Scientist: What is the target, and where does the binder sit?

Colleague: It is a helix-turn-helix domain-containing protein from Corynebacterium. The modelled site is mostly helical, with an adjoining loop, and mixes arginines with hydrophobic and small polar side chains.

Scientist: The target sequence is: MPESPRSPRALYPAWPHDEHVINPAHEVVQRFARAVERLALRTSTSDVARACNLPVATVSSVVRGAAWPSTLTLAKLEHGTGHHLWRVREKKHRIPPQ

The starting binder, an antibody Fv numbered sequentially along each chain, is: VH: EVQLVQSGAEVKKPGESLKISCKGSGYTFTSFFIGWVRQMPGKGLEWMGIIDPEDSDSRYSPSFQGQVTISADKSISTAYLQWSSLKASDTAMYYCARLSTGLEGMKFWGQGTLVTVSS VL: DIVMTQSPDSLAVSLGERATINCKSSQSFDKSFPETNPLAWYQQKPGQPPKLLIYWTSTRASGVPDRFSGSGSGTDFTLTISSLQAEDVAVYYCQQSQFSPPTFGQGTKVEIK

Here is the predicted structure of the unmutated complex.
Amino acid sequence: MPESPRSPRALYPAWPHDEHVINPAHEVVQRFARAVERLALRTSTSDVARACNLPVATVSSVVRGAAWPSTLTLAKLEHGTGHHLWRVREKKHRIPPQ
Amino acid sequence: EVQLVQSGAEVKKPGESLKISCKGSGYTFTSFFIGWVRQMPGKGLEWMGIIDPEDSDSRYSPSFQGQVTISADKSISTAYLQWSSLKASDTAMYYCARLSTGLEGMKFWGQGTLVTVSS
Amino acid sequence: DIVMTQSPDSLAVSLGERATINCKSSQSFDKSFPETNPLAWYQQKPGQPPKLLIYWTSTRASGVPDRFSGSGSGTDFTLTISSLQAEDVAVYYCQQSQFSPPTFGQGTKVEIK
């Protein structure tokens, strides 16, 4: 997939291990990407993709941060792996004042 | 700076045990997997296995499963590779490497530990 | 295990000329989005650990000169050194990490002709 100018990797050079992710929505997606990364390292991106009925390129794109993942992709990843990967904190940070 | 410093060269006899080390510094040790790579004299690189230092979960290439043990002590930022009974065929250079973001390859490598097993 | 087969086993190239190293996998990788394939290239000089050159098929690692480039998809991948320099004499390895376990090619020795 072509990289979007506003992709996670474009915004955060160390994605999914960037220490400067202050946007609360971006931080949740980074935690998701790290969880997918760990699953892929323990098995393989091919195994994760097969388990989730997703293209391998889509799984790799989530970890690389090539694009913001769709909600359908996130749902397939959670369902196929049996892991609770998406977590919404009870108190999210407000949009910070500028 | 990210550094992986391995323990020194070893000369051993067949049947002896050995544990070599890989100490990480300059980064959060528990955030990245450590992998081990064997290189037999004059031969190519062989992926042996990895460990998640956070929970000590390790995974091995089928060729090395049951042949070595990979472990870590996160309190001292150190990963280990060990044999309970060395063979002459274990003579090789052993590298540890930190997996970058896992799928981006191995950017940071230790200097290597030469293990020589002979009578 | 996925076998990565490099060709040639050794290669002699004149200074300033192009060196081309091929890596063929026993399993097909994605063809539509080749930059998402976790295929890496390493350089190893005598007495040194390997050095990462290329990852994600075509992305140069930080500090790697522009003369190194990677390409490919499906089963066929290529490392190209556009203008060989004396310091490029080394053994080069490809590595896949899409399939478990990750595997290296057997290596290609590059020398000055």

Colleague: Every structure and every effect on binding here comes from computation, not experiment. Each round modifies the template, meaning the best design so far.

Scientist: How does VH Asp52 to Ala look for binding?

Colleague: Poor; predicted binding deteriorates sharply. In CDR-H2, the aspartate forms salt bridges with target Arg38 and Arg42. The variant cannot be placed reliably, but alanine has no charge to offer those arginines, which probably explains the loss.

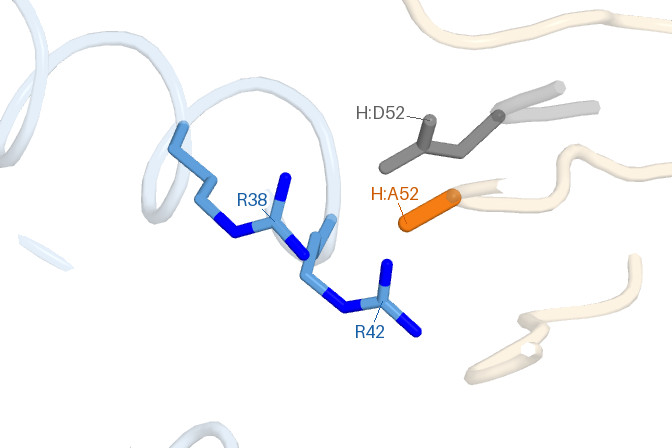
VH Asp52 to Ala beside target Arg38 and Arg42, with the old side chain gray, the new one orange and target residues blue. These views use one predicted model apiece and draw its polar contacts as dashes; only those that persist from model to model count as bonds in the text.

Scientist: Should I expect VH Leu103 to Thr with VL Phe99 to Ile to boost binding?

Colleague: No, expect a steep decline. The CDR-H3 leucine rests against target Thr45 and Val63, and the CDR-L3 phenylalanine against target Ser46. No trustworthy arrangement emerges for the variant. Smaller side chains may leave gaps, though neither replacement can be blamed alone.

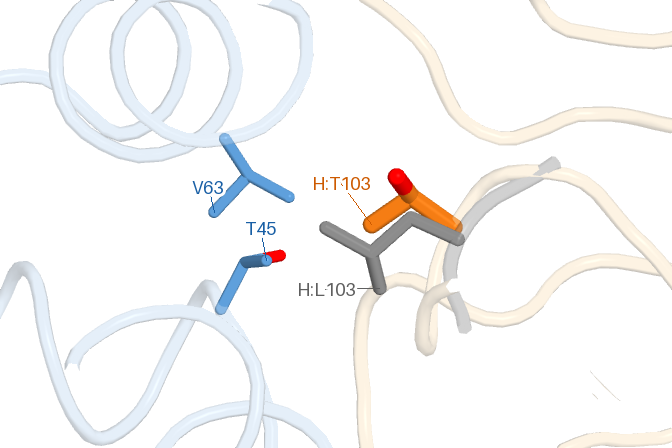
VH Leu103 to Thr, laid onto the template's pose, with target Thr45 and Val63.

Scientist: I need a binder at least as good as the template. Does VL Pro38 to Asn clear that bar?

Colleague: Yes, it is predicted to surpass it, and becomes the template. The CDR-L1 proline has no lasting target contact, whereas asparagine hydrogen-bonds to target Thr45, an amide being a natural partner for a hydroxyl. Other shifts may matter too: VL Trp56 trades packing against target Ser60 for Arg9, and VL Gln98 loses its backbone hydrogen bond to target Thr45.

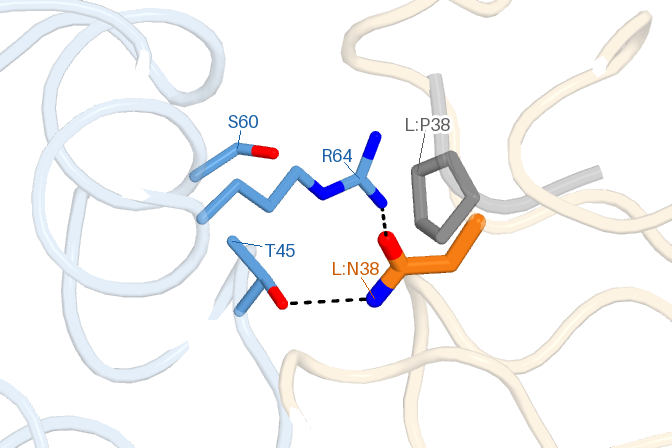
VL Pro38 to Asn with target Thr45, Ser60 and Arg64.

Scientist: In your opinion, does VH Gly102 to Asn with VL Asn38 to Met bind more poorly than the template, or hold its own?

Colleague: Far more poorly, by prediction. The CDR-H3 glycine hydrogen-bonds through its backbone to target Glu37, and VL Asn38 bonds to target Thr45. The variant's placement is uncertain. Methionine cannot reproduce the amide's bonding, and the glycine's position may lack room for a side chain, but the effects are not separated.

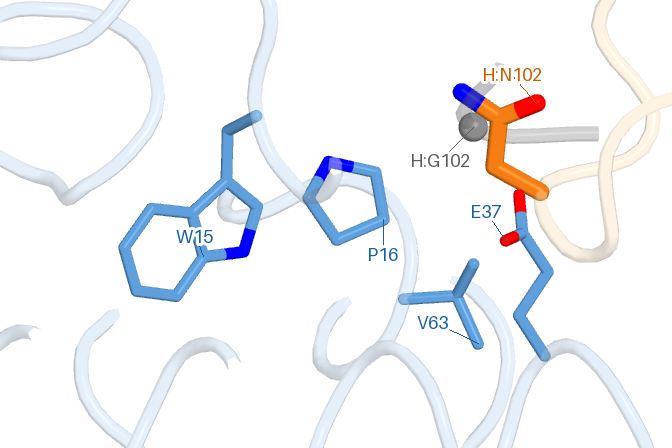
VH Gly102 to Asn, laid onto the template's pose, with target Trp15, Pro16, Glu37 and Val63.

Scientist: How does VL Asn38 to Asp look?

Colleague: Poor; computed binding deteriorates. Aspartate keeps the hydrogen bond to target Thr45, and VH Thr101 even gains contact with target Ala14, so the contacts don't explain it. Perhaps a charged group is costlier to draw out of water here than a neutral amide.

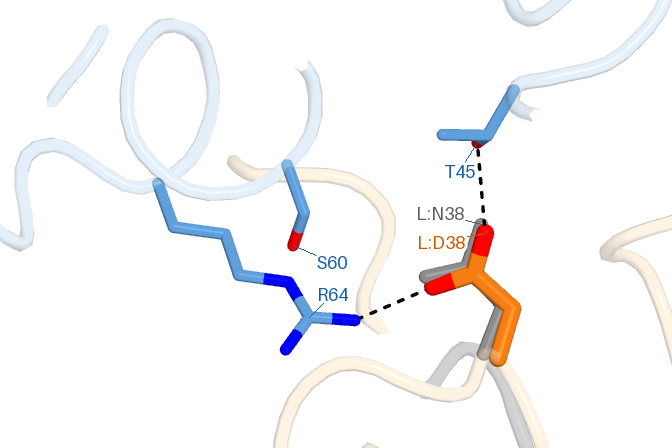
VL Asn38 to Asp with target Thr45, Ser60 and Arg64.

Scientist: Should I expect a boost from VH Thr101 to Ile with VL Glu35 to Gly?

Colleague: No, expect a decline. In CDR-H3, threonine lies against target His17, while isoleucine meets target Ala14 instead. In CDR-L1, glycine preserves the glutamate's backbone hydrogen bond to target Arg64. The missing hydroxyl, the missing charge or a floppier loop could each contribute.

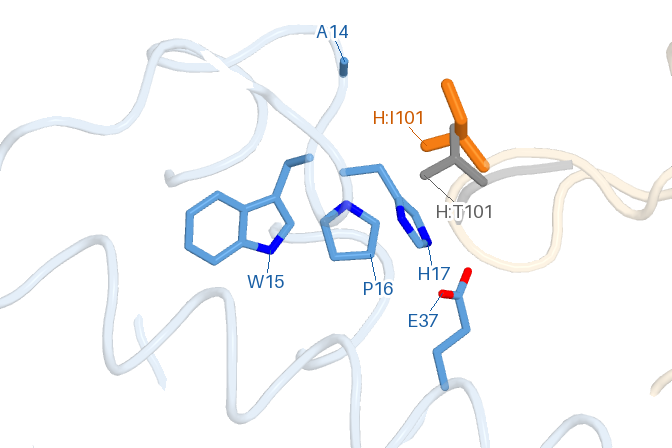
VH Thr101 to Ile with target Ala14 through His17 and Glu37.

Scientist: Is VH Thr101 to Ser with VL Phe33 to His at least as good as the template?

Colleague: Yes, and better in the prediction, so both replacements carry forward. Serine keeps the threonine's contact with target His17. In CDR-L1, histidine grazes target Ala57, where phenylalanine has no stable contact in the template. Such small differences don't clearly explain the gain or show which replacement earns it.

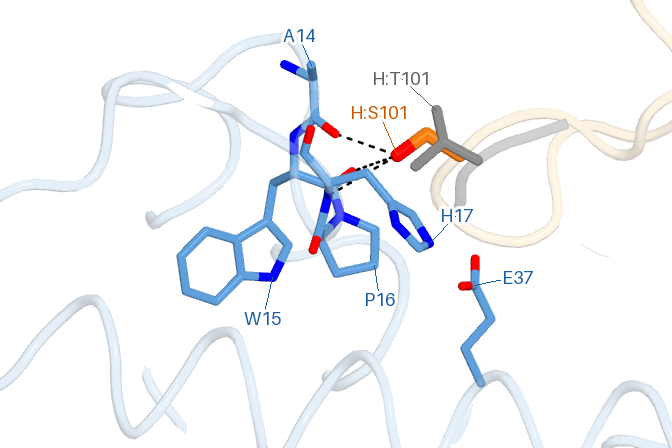
VH Thr101 to Ser with target Ala14 through His17 and Glu37.

Scientist: What is your view of VH Thr30 to Trp with VL Tyr55 to Trp: weaker than the template, or not?

Colleague: Weaker, as modelled. The threonine's backbone hydrogen-bonds to target Arg38, and its replacement finds no steady partner. At the VL framework position, either ring only brushes target Arg9. VH Glu54 gains a salt bridge to target Arg38, but that apparently does not compensate, and the bigger side chains add no firm packing.

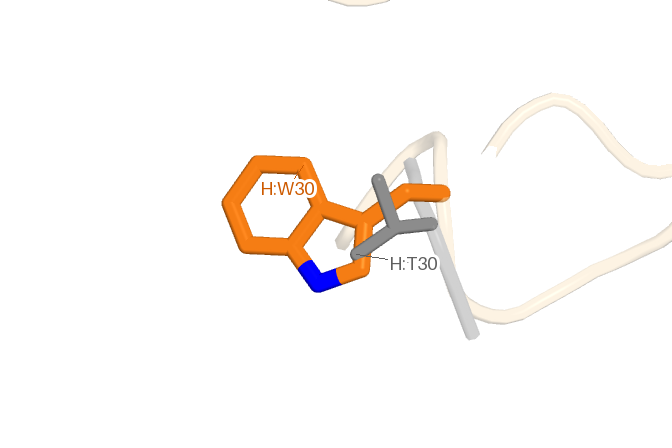
VH Thr30 to Trp, with no target residue near enough to draw.

Scientist: How does VH Leu103 to Trp look for binding?

Colleague: Very poor; predicted binding drops heavily. In this template, leucine nestles among target Glu37, Leu41 and Val63, and the tryptophan variant has no dependable pose. The indole is probably too bulky. Since the round with the smaller, polar threonine also fares badly, this patch seems to suit a medium-sized hydrophobic group.

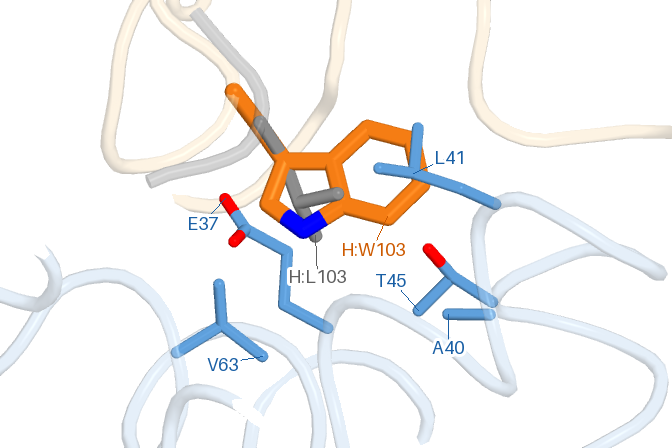
VH Leu103 to Trp with target Glu37, Ala40, Leu41, Thr45 and Val63.

Scientist: Should I expect VH Ser100 to Gly with VL Thr36 to Ser to boost binding?

Colleague: Yes, a boost is predicted, and both join the template. The CDR-H3 glycine skims target Glu37 as serine does. The CDR-L1 serine retains threonine's packing against target Ala57 and its backbone hydrogen bond to target Ser60. Elsewhere, VL His33 settles against target Ala57, while VH Ile50 and VH Leu99 ease away from target Leu41. Trimming may let the loops seat better, though neither replacement is tried alone.

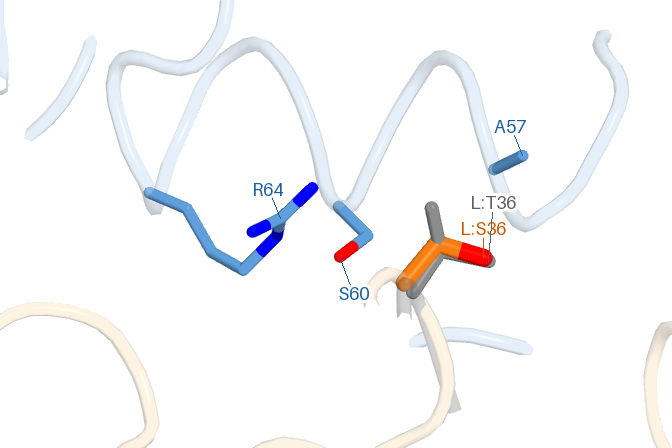
VL Thr36 to Ser with target Ala57, Ser60 and Arg64.

Scientist: Does VL Glu35 to Lys meet the bar this template sets?

Colleague: Yes, it roughly matches it in predicted binding, so the template stays. Glutamate here only grazes target Arg64, and lysine lightly touches target Met1, Ser60 and Arg64. VL Gln98 gains a backbone hydrogen bond with target Thr45. Tolerating a charge reversal suggests this side chain is peripheral.

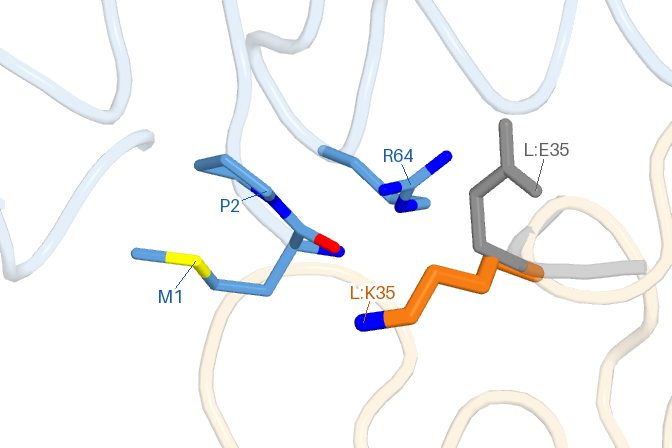
VL Glu35 to Lys with target Met1, Pro2 and Arg64.

Scientist: Would you say VH Ser101 to Ile with VL His33 to Ser binds more strongly than the template, or more poorly?

Colleague: More poorly, the predictions say. VH Ser101 now hydrogen-bonds to the backbone of target Ala14 and Trp15 and leans on target His17. Isoleucine touches target Ala14 and His17 but has no hydroxyl for those bonds. The VL serine scarcely reaches target Ala57, which histidine presses against. Both rounds with VH Ile101 decline, pointing toward a small polar residue there, although each includes another replacement.

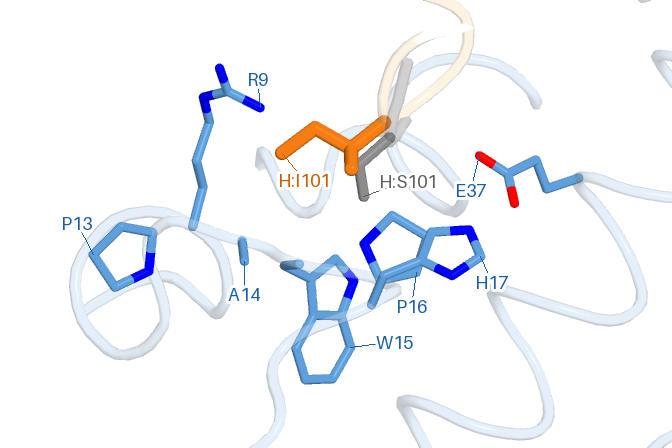
VH Ser101 to Ile with target Arg9, Pro13 through His17 and Glu37.

Scientist: How does VH Ser31 to Ala with VH Phe32 to Tyr look?

Colleague: Unremarkable, with computed binding about unchanged and the template kept. In CDR-H1, serine and alanine both just brush target His17, and either aromatic ring rests against it. VL Gln98 again gains a backbone bond with target Thr45, without evident benefit.

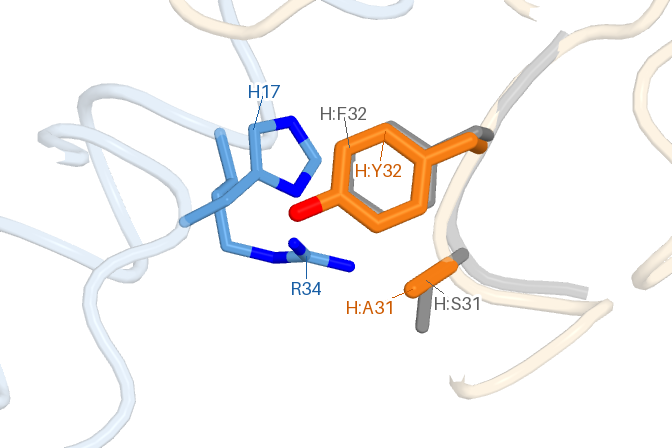
VH Ser31 to Ala and VH Phe32 to Tyr with target His17 and Arg34.

Scientist: Should I expect a boost from VH Phe32 to Ile with VH Leu99 to Arg?

Colleague: No, expect a decline. Isoleucine still contacts target His17, and the CDR-H3 arginine lies against target Leu41, which the leucine hardly reaches. Contact alone therefore doesn't explain it. Losing the aromatic ring, or bringing positive charge toward an arginine-rich helix, may be the cost.

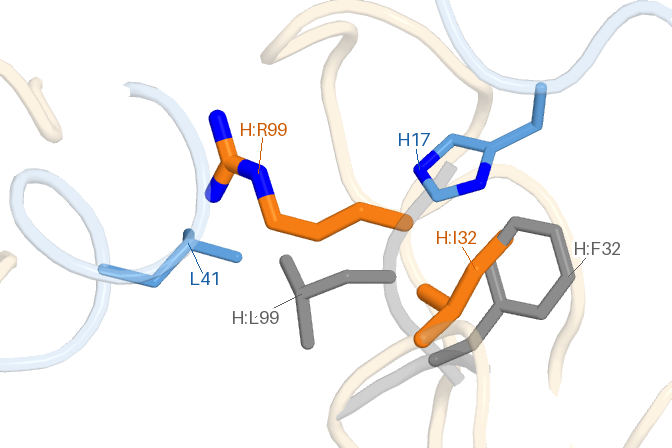
VH Phe32 to Ile and VH Leu99 to Arg with target His17 and Leu41.

Scientist: Does VH Phe33 to Glu with VL Trp56 to Arg at least equal the template?

Colleague: No, it is predicted to fall far short. The CDR-H1 phenylalanine spreads across target Arg38, Leu41 and Arg42; glutamate keeps only Leu41 of these, while forming a salt bridge with target Arg34. The CDR-L2 tryptophan lies against target Arg9 and Arg64; arginine still touches the latter but puts positive charge near both. VH Arg59 gains contacts with target Leu41 and Thr43, but VL Ser36 loses its bond to target Ser60, and VL Gln98 leaves target Val56. Lost aromatic packing and repulsion plausibly outweigh the gains.

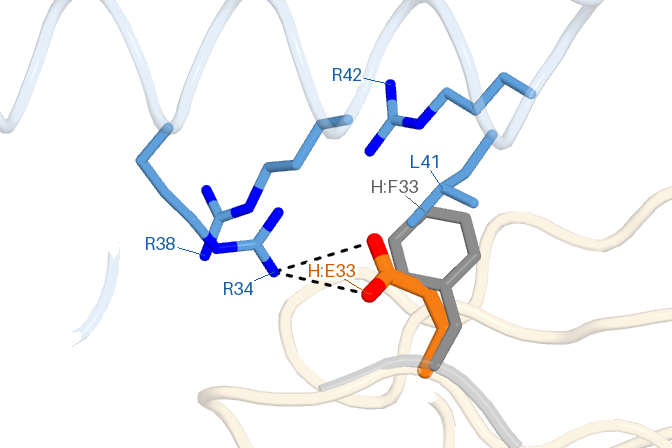
VH Phe33 to Glu with target Arg34, Arg38, Leu41 and Arg42.

Scientist: And your opinion of VH Phe32 to Tyr alone: poorer than the template, or stronger?

Colleague: Neither; predicted binding is comparable, and the template stays. Both rings sit against target His17, so the added hydroxyl seems to matter little.

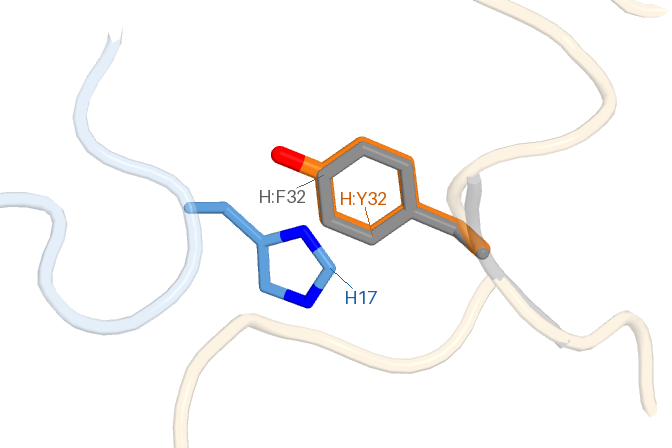
VH Phe32 to Tyr with target His17.

Scientist: Which design is best overall?

Colleague: The one carrying VH Ser100 to Gly, VH Thr101 to Ser, VL Phe33 to His, VL Thr36 to Ser and VL Pro38 to Asn. It is predicted to bind far better than the start, with a confidently modelled interface.

Its sequence is: VH: EVQLVQSGAEVKKPGESLKISCKGSGYTFTSFFIGWVRQMPGKGLEWMGIIDPEDSDSRYSPSFQGQVTISADKSISTAYLQWSSLKASDTAMYYCARLGSGLEGMKFWGQGTLVTVSS VL: DIVMTQSPDSLAVSLGERATINCKSSQSFDKSHPESNNLAWYQQKPGQPPKLLIYWTSTRASGVPDRFSGSGSGTDFTLTISSLQAEDVAVYYCQQSQFSPPTFGQGTKVEIK

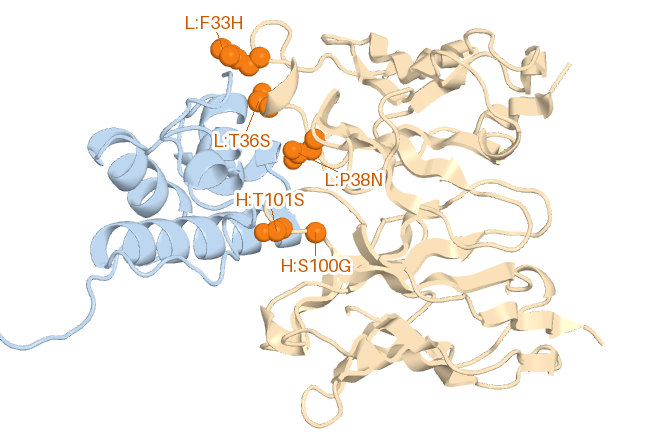
The whole final complex, with the target pale blue, the binder pale orange and side chains that differ from the start as orange spheres.

Scientist: So what does this target want from a binder?

Colleague: The predictions favor meeting its arginines with acids and aromatic rings. VH Asp52 pairs with target Arg38 and Arg42, joined at the latter by VH Asp55 and VH Asp57, while VH Glu104 pairs with target Arg9; of these acids, only VH Asp52 is probed. VH Phe33 and VL Trp56 supply flat faces for arginines to lie against.

They also favor a medium hydrophobic side chain at VH Leu103, phenylalanine or tyrosine at VH position 32, and a neutral amide at VL Asn38. With less certainty, because the replacements come in pairs, they favor small residues at VH Gly100, VH Ser101, VH Gly102 and VL Ser36, along with VL His33. They disfavor removing the charge at VH Asp52, putting tryptophan at VH position 103 or aspartate at VL position 38, and swapping the rings that face target arginines for charged side chains.